# Fitting an antibody to muconolactone delta-isomerase

An aspartate sits in a loop just past a glutamate-rich helix, offering both its backbone and its charged side chain to a partner. It marks our site on muconolactone delta-isomerase from Sphingomonadaceae, and the binder is an antibody Fv.

Target: MDFMVEMEIGVPPDLDAETLADLTRRERERAVEIFEAGDFFQQVWVVPGQRSRIMICSAADAKELHETFQSLPAFPWCRFKVSPLIGQAPGAPICPVD

Starting design: VH: EVKLEESGGGLVQPGGSMKLSCAASGFTFSTYYMDWVRQSPEKGLEWVAEIRSRGSNYAIHYAESVKGRFTVSRDDSKSSVYLQMNSLRAEDTGIYYCSGGRFLYWGQGTLVTVSA VL: QVVLTQSPGIMSASPGEKVTITCSASSSVNDMYWFQQKPGTSPKLWIYSTDELRSGVPARFRGSGSGTSYSLTISRMEAEDAATYYCQQRSSYPITFGGGTKLEIK

Folding the sequences together gives this model.
Amino acid sequence: MDFMVEMEIGVPPDLDAETLADLTRRERERAVEIFEAGDFFQQVWVVPGQRSRIMICSAADAKELHETFQSLPAFPWCRFKVSPLIGQAPGAPICPVD
Amino acid sequence: EVKLEESGGGLVQPGGSMKLSCAASGFTFSTYYMDWVRQSPEKGLEWVAEIRSRGSNYAIHYAESVKGRFTVSRDDSKSSVYLQMNSLRAEDTGIYYCSGGRFLYWGQGTLVTVSA
Amino acid sequence: QVVLTQSPGIMSASPGEKVTITCSASSSVNDMYWFQQKPGTSPKLWIYSTDELRSGVPARFRGSGSGTSYSLTISRMEAEDAATYYCQQRSSYPITFGGGTKLEIK
Repeated sequence: MDFMVEMEIGVPPDLDAETLADLTRRERERAVEIFEAGDFFQQVWVVPGQRSRIMICSAADAKELHETFQSLPAFPWCRFKVSPLIGQAPGAPICPVD
Repeated sequence: EVKLEESGGGLVQPGGSMKLSCAASGFTFSTYYMDWVRQSPEKGLEWVAEIRSRGSNYAIHYAESVKGRFTVSRDDSKSSVYLQMNSLRAEDTGIYYCSGGRFLYWGQGTLVTVSA
Repeated sequence: QVVLTQSPGIMSASPGEKVTITCSASSSVNDMYWFQQKPGTSPKLWIYSTDELRSGVPARFRGSGSGTSYSLTISRMEAEDAATYYCQQRSSYPITFGGGTKLEIK
């Protein structure tokens, strides 16, 4: 299944610099692992001016999608809005009549 | 905990056939590329085959030395990957590892011996 | 296909000694990956994307290089670093490994 995912992150504002640096390093490592491991992340965009991402993700189901996000060190400070997607054949109407 | 467990190895005569299996757990198998890697004292580590995941249309690649003789496949519903080996040769002897996530995870290996 | 040549094939180092293992590619690759293997165990991804240490890898390890020339360096050898190290390229199919460097402690 394919999913459109809107993610934003808000770490505690009083997190000390050493803890934040460690979290950032661990997050980068895990994200690279997922990117290199296969095709879970189909496309990822930075949204300018925001601490957020828009993503197209591929997973077998919503449980697998959720478990993948839970494996990210920053997961406790992330909010995800998930929209499951159904493919549309080329040439089908964009606004379906009726 | 991630686990990869190979099975199906053993002794086989030249020209024979054998099928290896790898059962996976503890990770999101259906989105991960899966590879077979073999090891012998003479050649060290040698990549054998890769099967990609659904998002890559299950694309398959083989090492030249096994192309036409080996077939890799996967069953995402069973979290399993397979290696069918035909027309086996003495140089195919080695420990066969199942590896997942572009070599992030490795099984313990299963020994294949091709000997008359 | 890209042939990876590791040098040296085998070496010994005393505790505290700087160790450098090289990996030469027959044609340019985008990145190099390094695996550590101890006897009786499976290989472990040690360094990814040329210079990034896998979590749990000691900071004394360093990866570097570009194009056709890559290296793994240990700033100060320790007994637990004795292992065989393999480089790998995955920039083009077939995926290939170097022949390995067996690193021993003196």

All structures and binding changes here are a model's predictions, not observations. Residues are numbered sequentially along each chain, without a standard antibody scheme. Each candidate is made from the working design, the best so far, and compared with it.

## Around the aspartate loop

Heavy-chain Thr31 makes a backbone hydrogen bond with target Asp39 and rests on Phe40, while heavy-chain Ser56 also bonds to Asp39. How do Thr31Asp and Ser56Met affect the bound state?

Result: It is predicted to be greatly destabilised, with no reliable pose, so the starting design stays. Plausibly the new aspartate repels this acidic patch, while methionine cannot replace serine's hydroxyl.

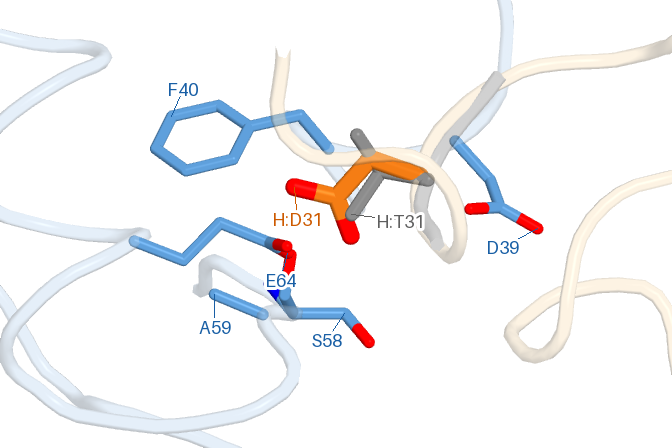
Heavy-chain Thr31Asp overlaid on the earlier pose near Asp39, Phe40 and Glu64, with the old side chain gray, the new orange and target residues blue. The close-ups each come from a single predicted structure, whose polar contacts are dashed; the description keeps to bonds found in a majority of the models.

Heavy-chain Arg54 grazes target Met1, Asp39, Ser58 and Ala59, and heavy-chain Gly101 grazes Ala37. Is there any binding benefit from Arg54Asn with Gly101Arg?

Result: None; the pair is a large predicted liability and is dropped. The model cannot place the antibody with confidence. Arginine may be too bulky for the glycine's space.

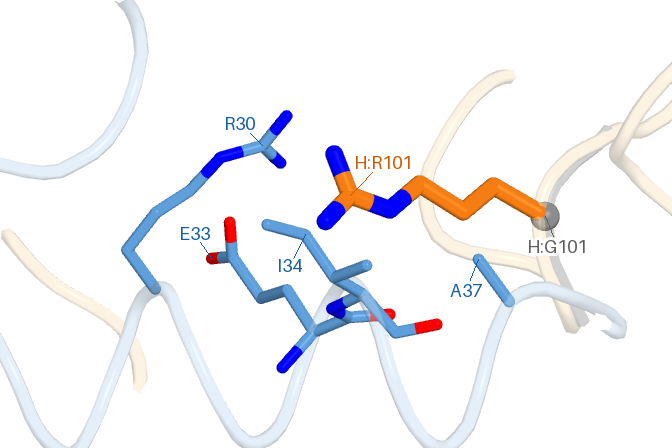
Heavy-chain Gly101Arg overlaid on the earlier pose near target Glu33, Ile34 and Ala37.

Like Thr31, heavy-chain Gly55 bonds to target Asp39 through its backbone. Does the binder attach better after heavy-chain Thr31Val and Gly55Asp?

Result: No, it is predicted to attach less well, and neither edit is kept. Val31 preserves threonine's contacts. Asp55 bonds to target Ser58 but lies near Asp2, where like charges probably repel. Heavy-chain Ser30 also loses its bond to target Glu64.

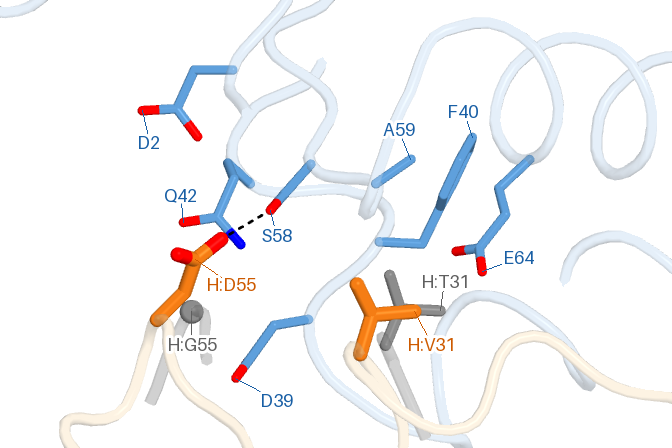
Heavy-chain Thr31Val and Gly55Asp with target Asp2, Asp39, Phe40 and Ser58.

Light-chain Glu52 has no lasting target contact. What does light-chain Glu52Tyr do to the bound state when paired with heavy-chain Gly55Ile, at that same glycine beside target Asp39?

Result: The bound state is predicted to be stabilised, and this becomes the working design. Ile55 packs against target Asp39 and Ser58, and Tyr52 against Arg28. Heavy-chain Tyr33 gains a bond to Asp39. The added packing seems to outweigh lost backbone bonds to that aspartate, though neither edit can be credited alone.

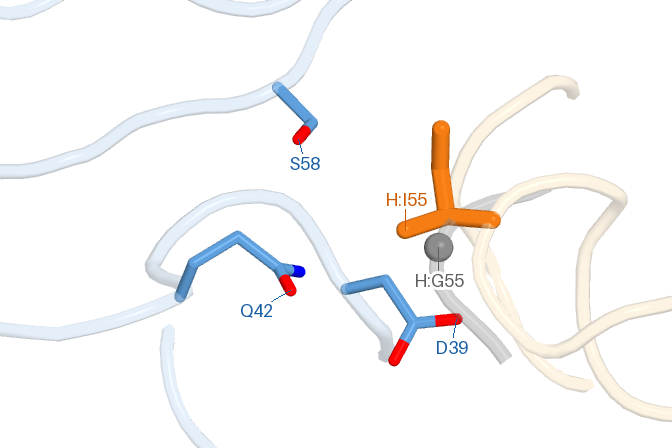
Heavy-chain Gly55Ile with target Asp39, Gln42 and Ser58.

Heavy-chain Tyr32 rests on target Ala37, and heavy-chain Ser53 hydrogen-bonds to Asp39. Does binding benefit from Tyr32Phe and Ser53Ala, each removing a hydroxyl?

Result: No, the model predicts a large penalty, and the candidate is set aside. Phe32 still meets Ala37, Ala53 only brushes Asp39, and heavy-chain Arg54 gains bonds to target Asp2 and Ser58. These contacts do not explain so steep a fall.

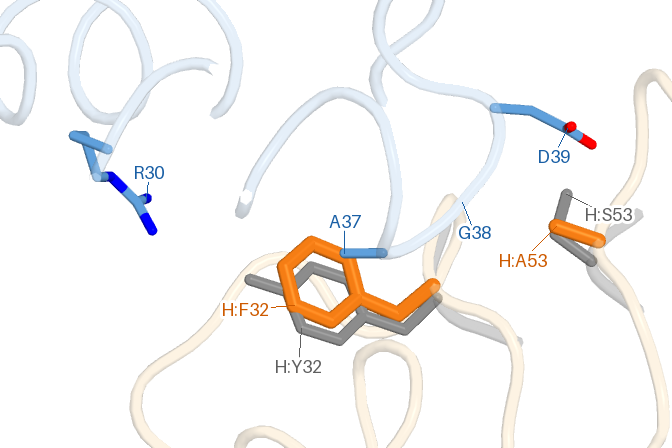
Heavy-chain Tyr32Phe and Ser53Ala with target Ala37, Gly38 and Asp39.

Heavy-chain Ser30 hydrogen-bonds to target Glu64, as Ser53 does to Asp39. Is attachment better after heavy-chain Ser30Ala and Ser53Ala?

Result: No, predicted attachment is weaker, so the working design stands. Both side-chain bonds vanish, and Ala30 merely skims target Ala60. Heavy-chain Arg54 again reaches target Asp2 and Ser58, apparently without making up the difference.

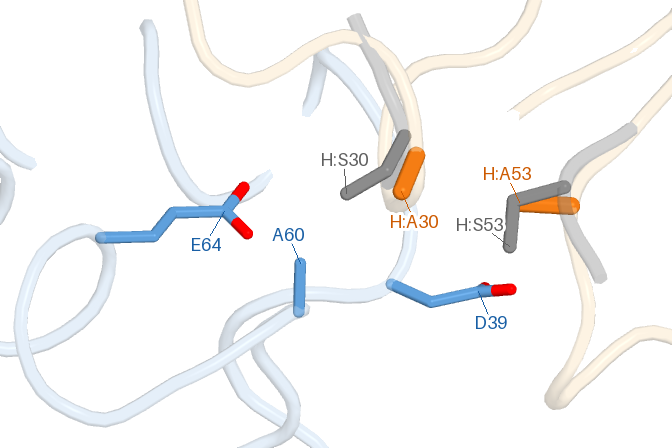
Heavy-chain Ser30Ala and Ser53Ala with target Asp39, Ala60 and Glu64.

Heavy-chain Ile55 lies against target Asp39 and Ser58, while light-chain Val29 makes no stable contact. How does the bound state respond to Ile55Asn and Val29Leu?

Result: It is destabilised in the model, and both edits are discarded. Leu29 stays clear of the target. Asn55 trades packing for a hydrogen bond to Ser58, and heavy-chain Tyr33 loses its bond to Asp39. Since the aspartate candidate also suffered, position 55 may prefer nonpolar bulk.

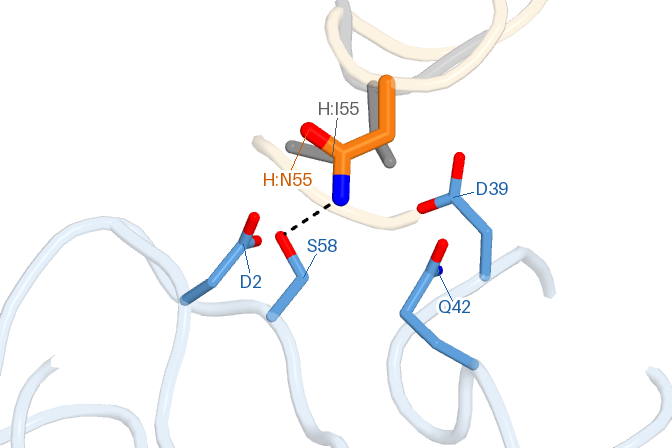
Heavy-chain Ile55Asn with target Asp2, Asp39 and Ser58.

## Along the acidic helix

Heavy-chain Arg102 leans on target Glu36, and neighbouring Gly101 lightly contacts Ala37. Any binding benefit from Gly101Val with Arg102Asn?

Result: None. This is a severe predicted liability, with no dependable pose, and it goes no further. Valine may crowd the helix, while asparagine removes a positive charge suited to its glutamates.

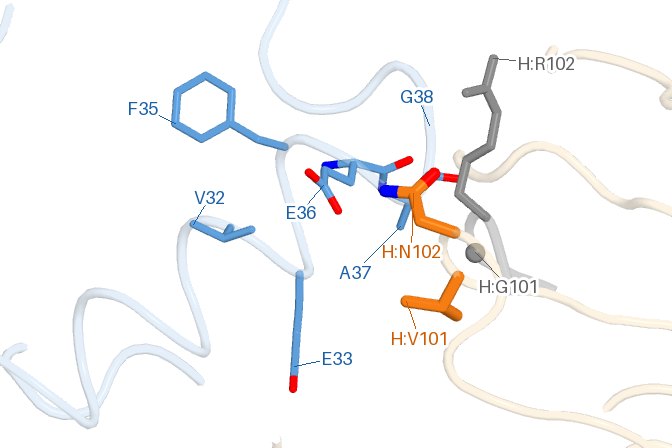
Heavy-chain Arg102Asn and Gly101Val overlaid on the earlier pose near target Glu33, Glu36 and Ala37.

Heavy-chain Ser53 bonds to target Asp39, light-chain Ser49 bonds to Glu36, and light-chain Tyr52 covers Arg28. Does the binder hold on better after heavy-chain Ser53His with light-chain Ser49Tyr and Tyr52Glu?

Result: No, it is expected to hold far less well, and nothing carries forward. No convincing pose emerges. Rings replacing small serines could disturb the fit, and reverting to glutamate probably forfeits the Arg28 packing.

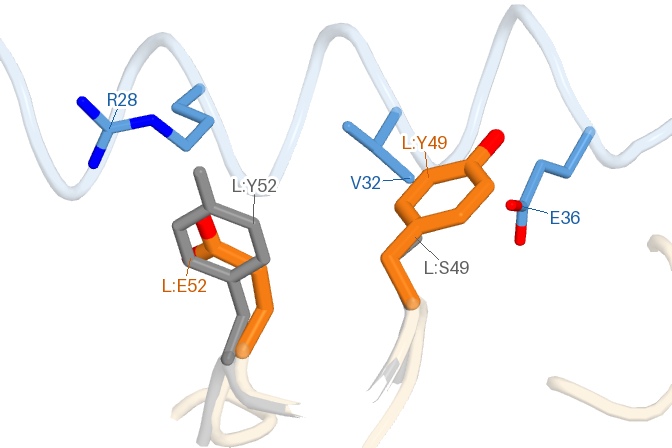
Light-chain Ser49Tyr and Tyr52Glu overlaid on the earlier pose near target Arg28, Val32 and Glu36.

## The first heavy-chain loop and its neighbours

Heavy-chain Thr28 rests on target Glu64, while heavy-chain Thr31 and Ser53 bond to Asp39 by backbone and side chain respectively. How would you characterise the bound state after Thr28Pro, Thr31Ser and Ser53Ala?

Result: The prediction is a more stable complex, which becomes the working design. Pro28 keeps the Glu64 contact, Ser31 keeps the backbone bond and meets target Phe40, and Ala53 packs against Asp39. Heavy-chain Arg54 bonds to target Asp2 and Ser58, as in the earlier Ala53 candidates. Those fared poorly, so the difference may come from proline stiffening the loop or serine fitting more easily.

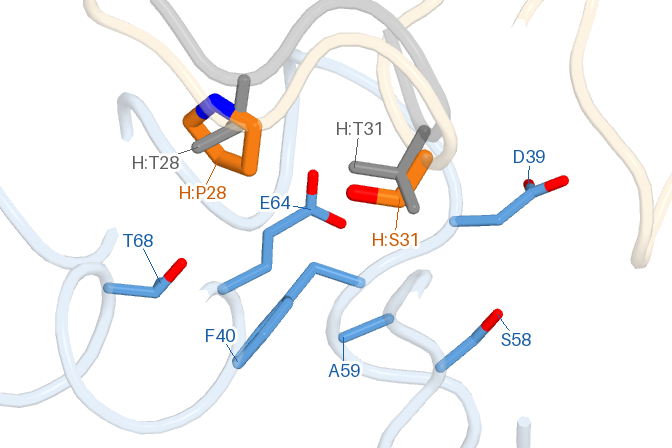
Heavy-chain Thr31Ser and Thr28Pro with target Asp39, Phe40, Glu64 and Thr68.

Heavy-chain Tyr32 still sits on target Ala37, and light-chain Asp31 has no persistent contact. Is there a benefit from Tyr32Phe with Asp31Thr?

Result: Yes, a predicted benefit, and the working design takes both. Phe32 now reaches target Ile34 too. Heavy-chain Pro28 adds target Thr68 and heavy-chain Tyr105 bonds to Arg30, although light-chain Arg54 loses its salt bridge to Glu33. Thr31 makes no contact, but removing a negative charge may suit this acidic site. Phe32 and Ala53 did badly together earlier, so their surroundings appear to matter.

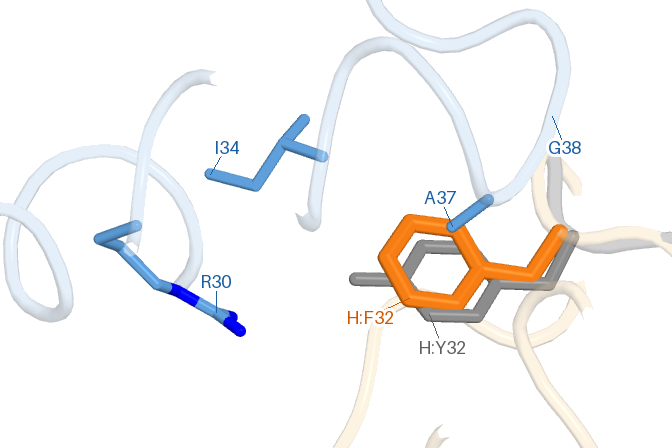
Heavy-chain Tyr32Phe with target Arg30, Ile34 and Ala37.

Heavy-chain Ser30 now bonds to target Glu64 and the Ala60 backbone, while light-chain Tyr33 bonds to and lies against Glu36. Does attachment improve after heavy-chain Ser30Asn and light-chain Tyr33Asn?

Result: No, predicted attachment is much poorer and the pose uncertain, so both are rejected. Asparagine can hydrogen-bond, but probably cannot match tyrosine's reach and broad face at Glu36.

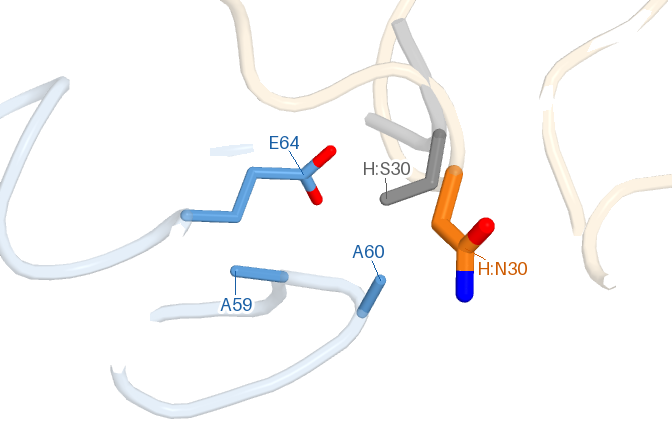
Heavy-chain Ser30Asn with target Ala59, Ala60 and Glu64.

## The light-chain loops

Neither light-chain Val29 nor Asn30 holds a target contact. What is the impact of Val29Leu and Asn30Asp on the bound state?

Result: It is essentially unaltered in the model, and the working design remains. Neither new residue engages the target, which probably explains why an extra negative charge is tolerated here.

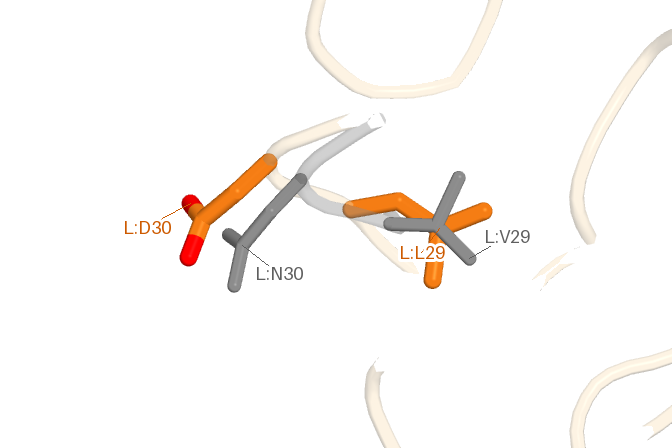
Light-chain Val29Leu and Asn30Asp, with no target residue close enough to draw.

Light-chain Arg90 forms a salt bridge with target Glu36. Any benefit from Arg90Lys, together with Val29Leu at the non-contacting light-chain position?

Result: No predicted benefit, no harm, and neither is adopted. Lys90 keeps the salt bridge, suggesting that either positive side chain can serve.

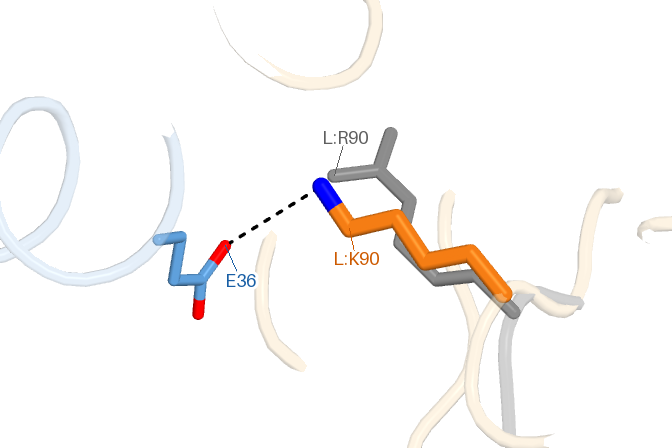
Light-chain Arg90Lys with target Glu36.

## Across both chains

Heavy-chain Ser31 contacts target Asp39 and Phe40. Light-chain Leu53 grazes target Glu29, to which light-chain Ser55 hydrogen-bonds. Does the binder attach better after Ser31Phe, Leu53Ile and Ser55Asn?

Result: No, it is predicted to attach far less well, and the edits are dropped. Phe31 spreads onto target Glu64 and Thr68, Ile53 loses contact, and Asn55 swaps its side-chain bond from Glu29 to Arg25. Heavy-chain Pro28 and Phe32 lose their holds on target Thr68 and Ile34, so the new ring may be displacing its neighbours.

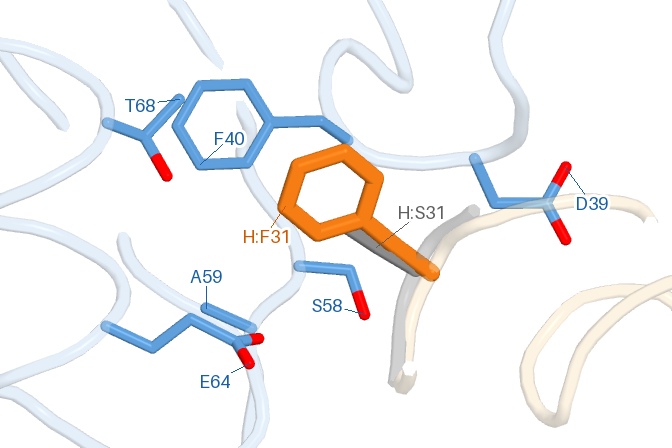
Heavy-chain Ser31Phe with target Asp39, Phe40, Glu64 and Thr68.

Heavy-chain Ser31 lies by target Asp39 and Phe40, heavy-chain Gly101 skims Ala37, and light-chain Ser49 bonds to Glu36. How does the bound state fare with Ser31Ile, Gly101Phe and Ser49Tyr?

Result: It is strongly destabilised in the prediction, leaving the working design unchanged. Ile31 adds target Ala59, Phe101 lies along the helix from Arg30 to Ala37, and Tyr49 adds Val32 while still bonding to Glu36. Yet heavy-chain Pro28 leaves target Thr68, and heavy-chain Ser30 leaves Ala60. The extra bulk may shift the antibody out of a better fit.

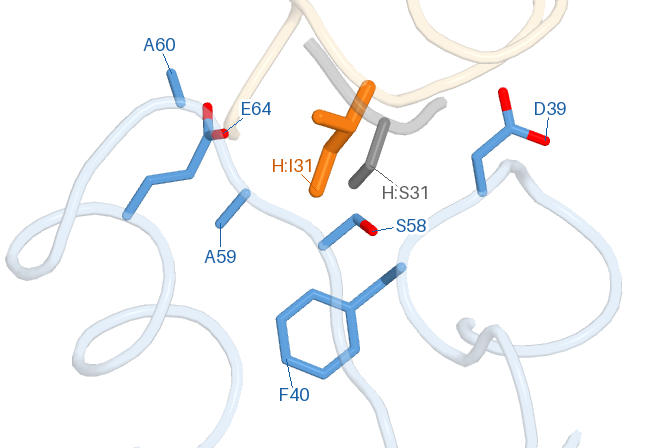
Heavy-chain Ser31Ile with target Asp39, Phe40 and Ala59.

Heavy-chain Ser30 bonds to target Ala60 and Glu64, heavy-chain Tyr105 bonds to Arg30, and light-chain Leu53 brushes Glu29. Any binding benefit from Ser30Phe, Tyr105Asn and Leu53Phe?

Result: Neither benefit nor harm is predicted, so the working design stays. Asn105 loses contact, and Phe53 remains marginal. Phe30 gives up serine's bonds but packs against target Ala59 and Ala60, perhaps compensating in a way that alanine and asparagine could not.

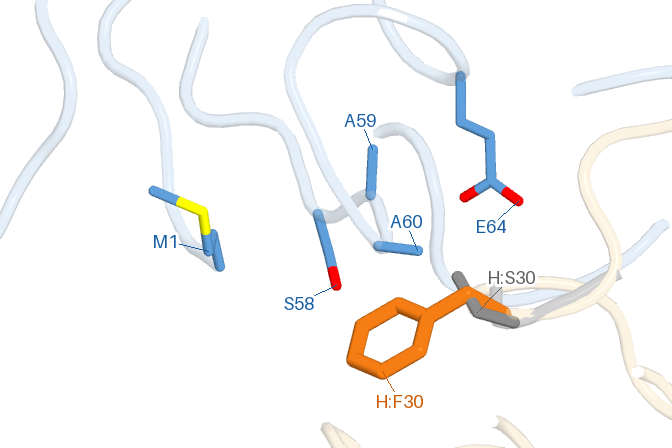
Heavy-chain Ser30Phe with target Ala59, Ala60 and Glu64.

## What this target wants

The best design overall carries heavy-chain Thr28Pro, Thr31Ser, Tyr32Phe, Ser53Ala and Gly55Ile, with light-chain Asp31Thr and Glu52Tyr. It is predicted to bind far better than the start, with a confidently modelled interface.

Final design: VH: EVKLEESGGGLVQPGGSMKLSCAASGFPFSSFYMDWVRQSPEKGLEWVAEIRARISNYAIHYAESVKGRFTVSRDDSKSSVYLQMNSLRAEDTGIYYCSGGRFLYWGQGTLVTVSA VL: QVVLTQSPGIMSASPGEKVTITCSASSSVNTMYWFQQKPGTSPKLWIYSTDYLRSGVPARFRGSGSGTSYSLTISRMEAEDAATYYCQQRSSYPITFGGGTKLEIK

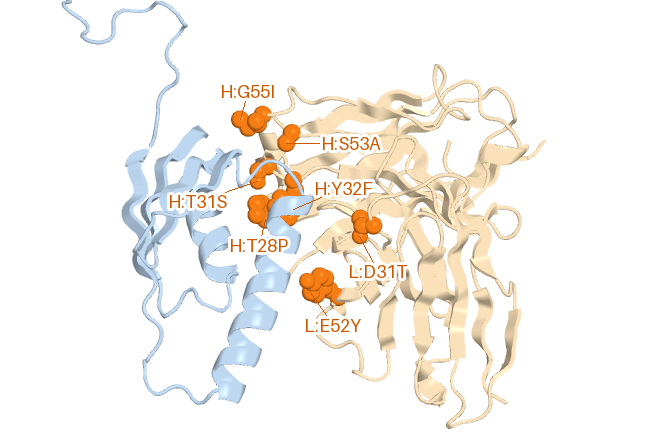
The final complex, with the target pale blue, the binder pale orange and side chains that differ from the start as orange spheres.

The predictions favor surrounding two target acids. Asp39 takes hydrogen bonds from the backbone of heavy-chain Ser31 and the hydroxyls of heavy-chain Tyr33 and Ser56, with nonpolar Ile55 against it and Arg54 pairing with target Asp2. Glu36 takes hydroxyls from light-chain Tyr33 and Ser49, packing from heavy-chain Arg102, and either arginine or lysine at light-chain 90.

Around these, the favored design sets heavy-chain Pro28 against target Glu64 and Thr68, heavy-chain Phe32 against Ile34 and Ala37, and light-chain Tyr52 against Arg28.

Although the edits came in groups, the predictions favor keeping heavy-chain 31 small and 101 as glycine. They argue against acids at heavy-chain 31 and 55, and against adding bulk merely to touch more of the target.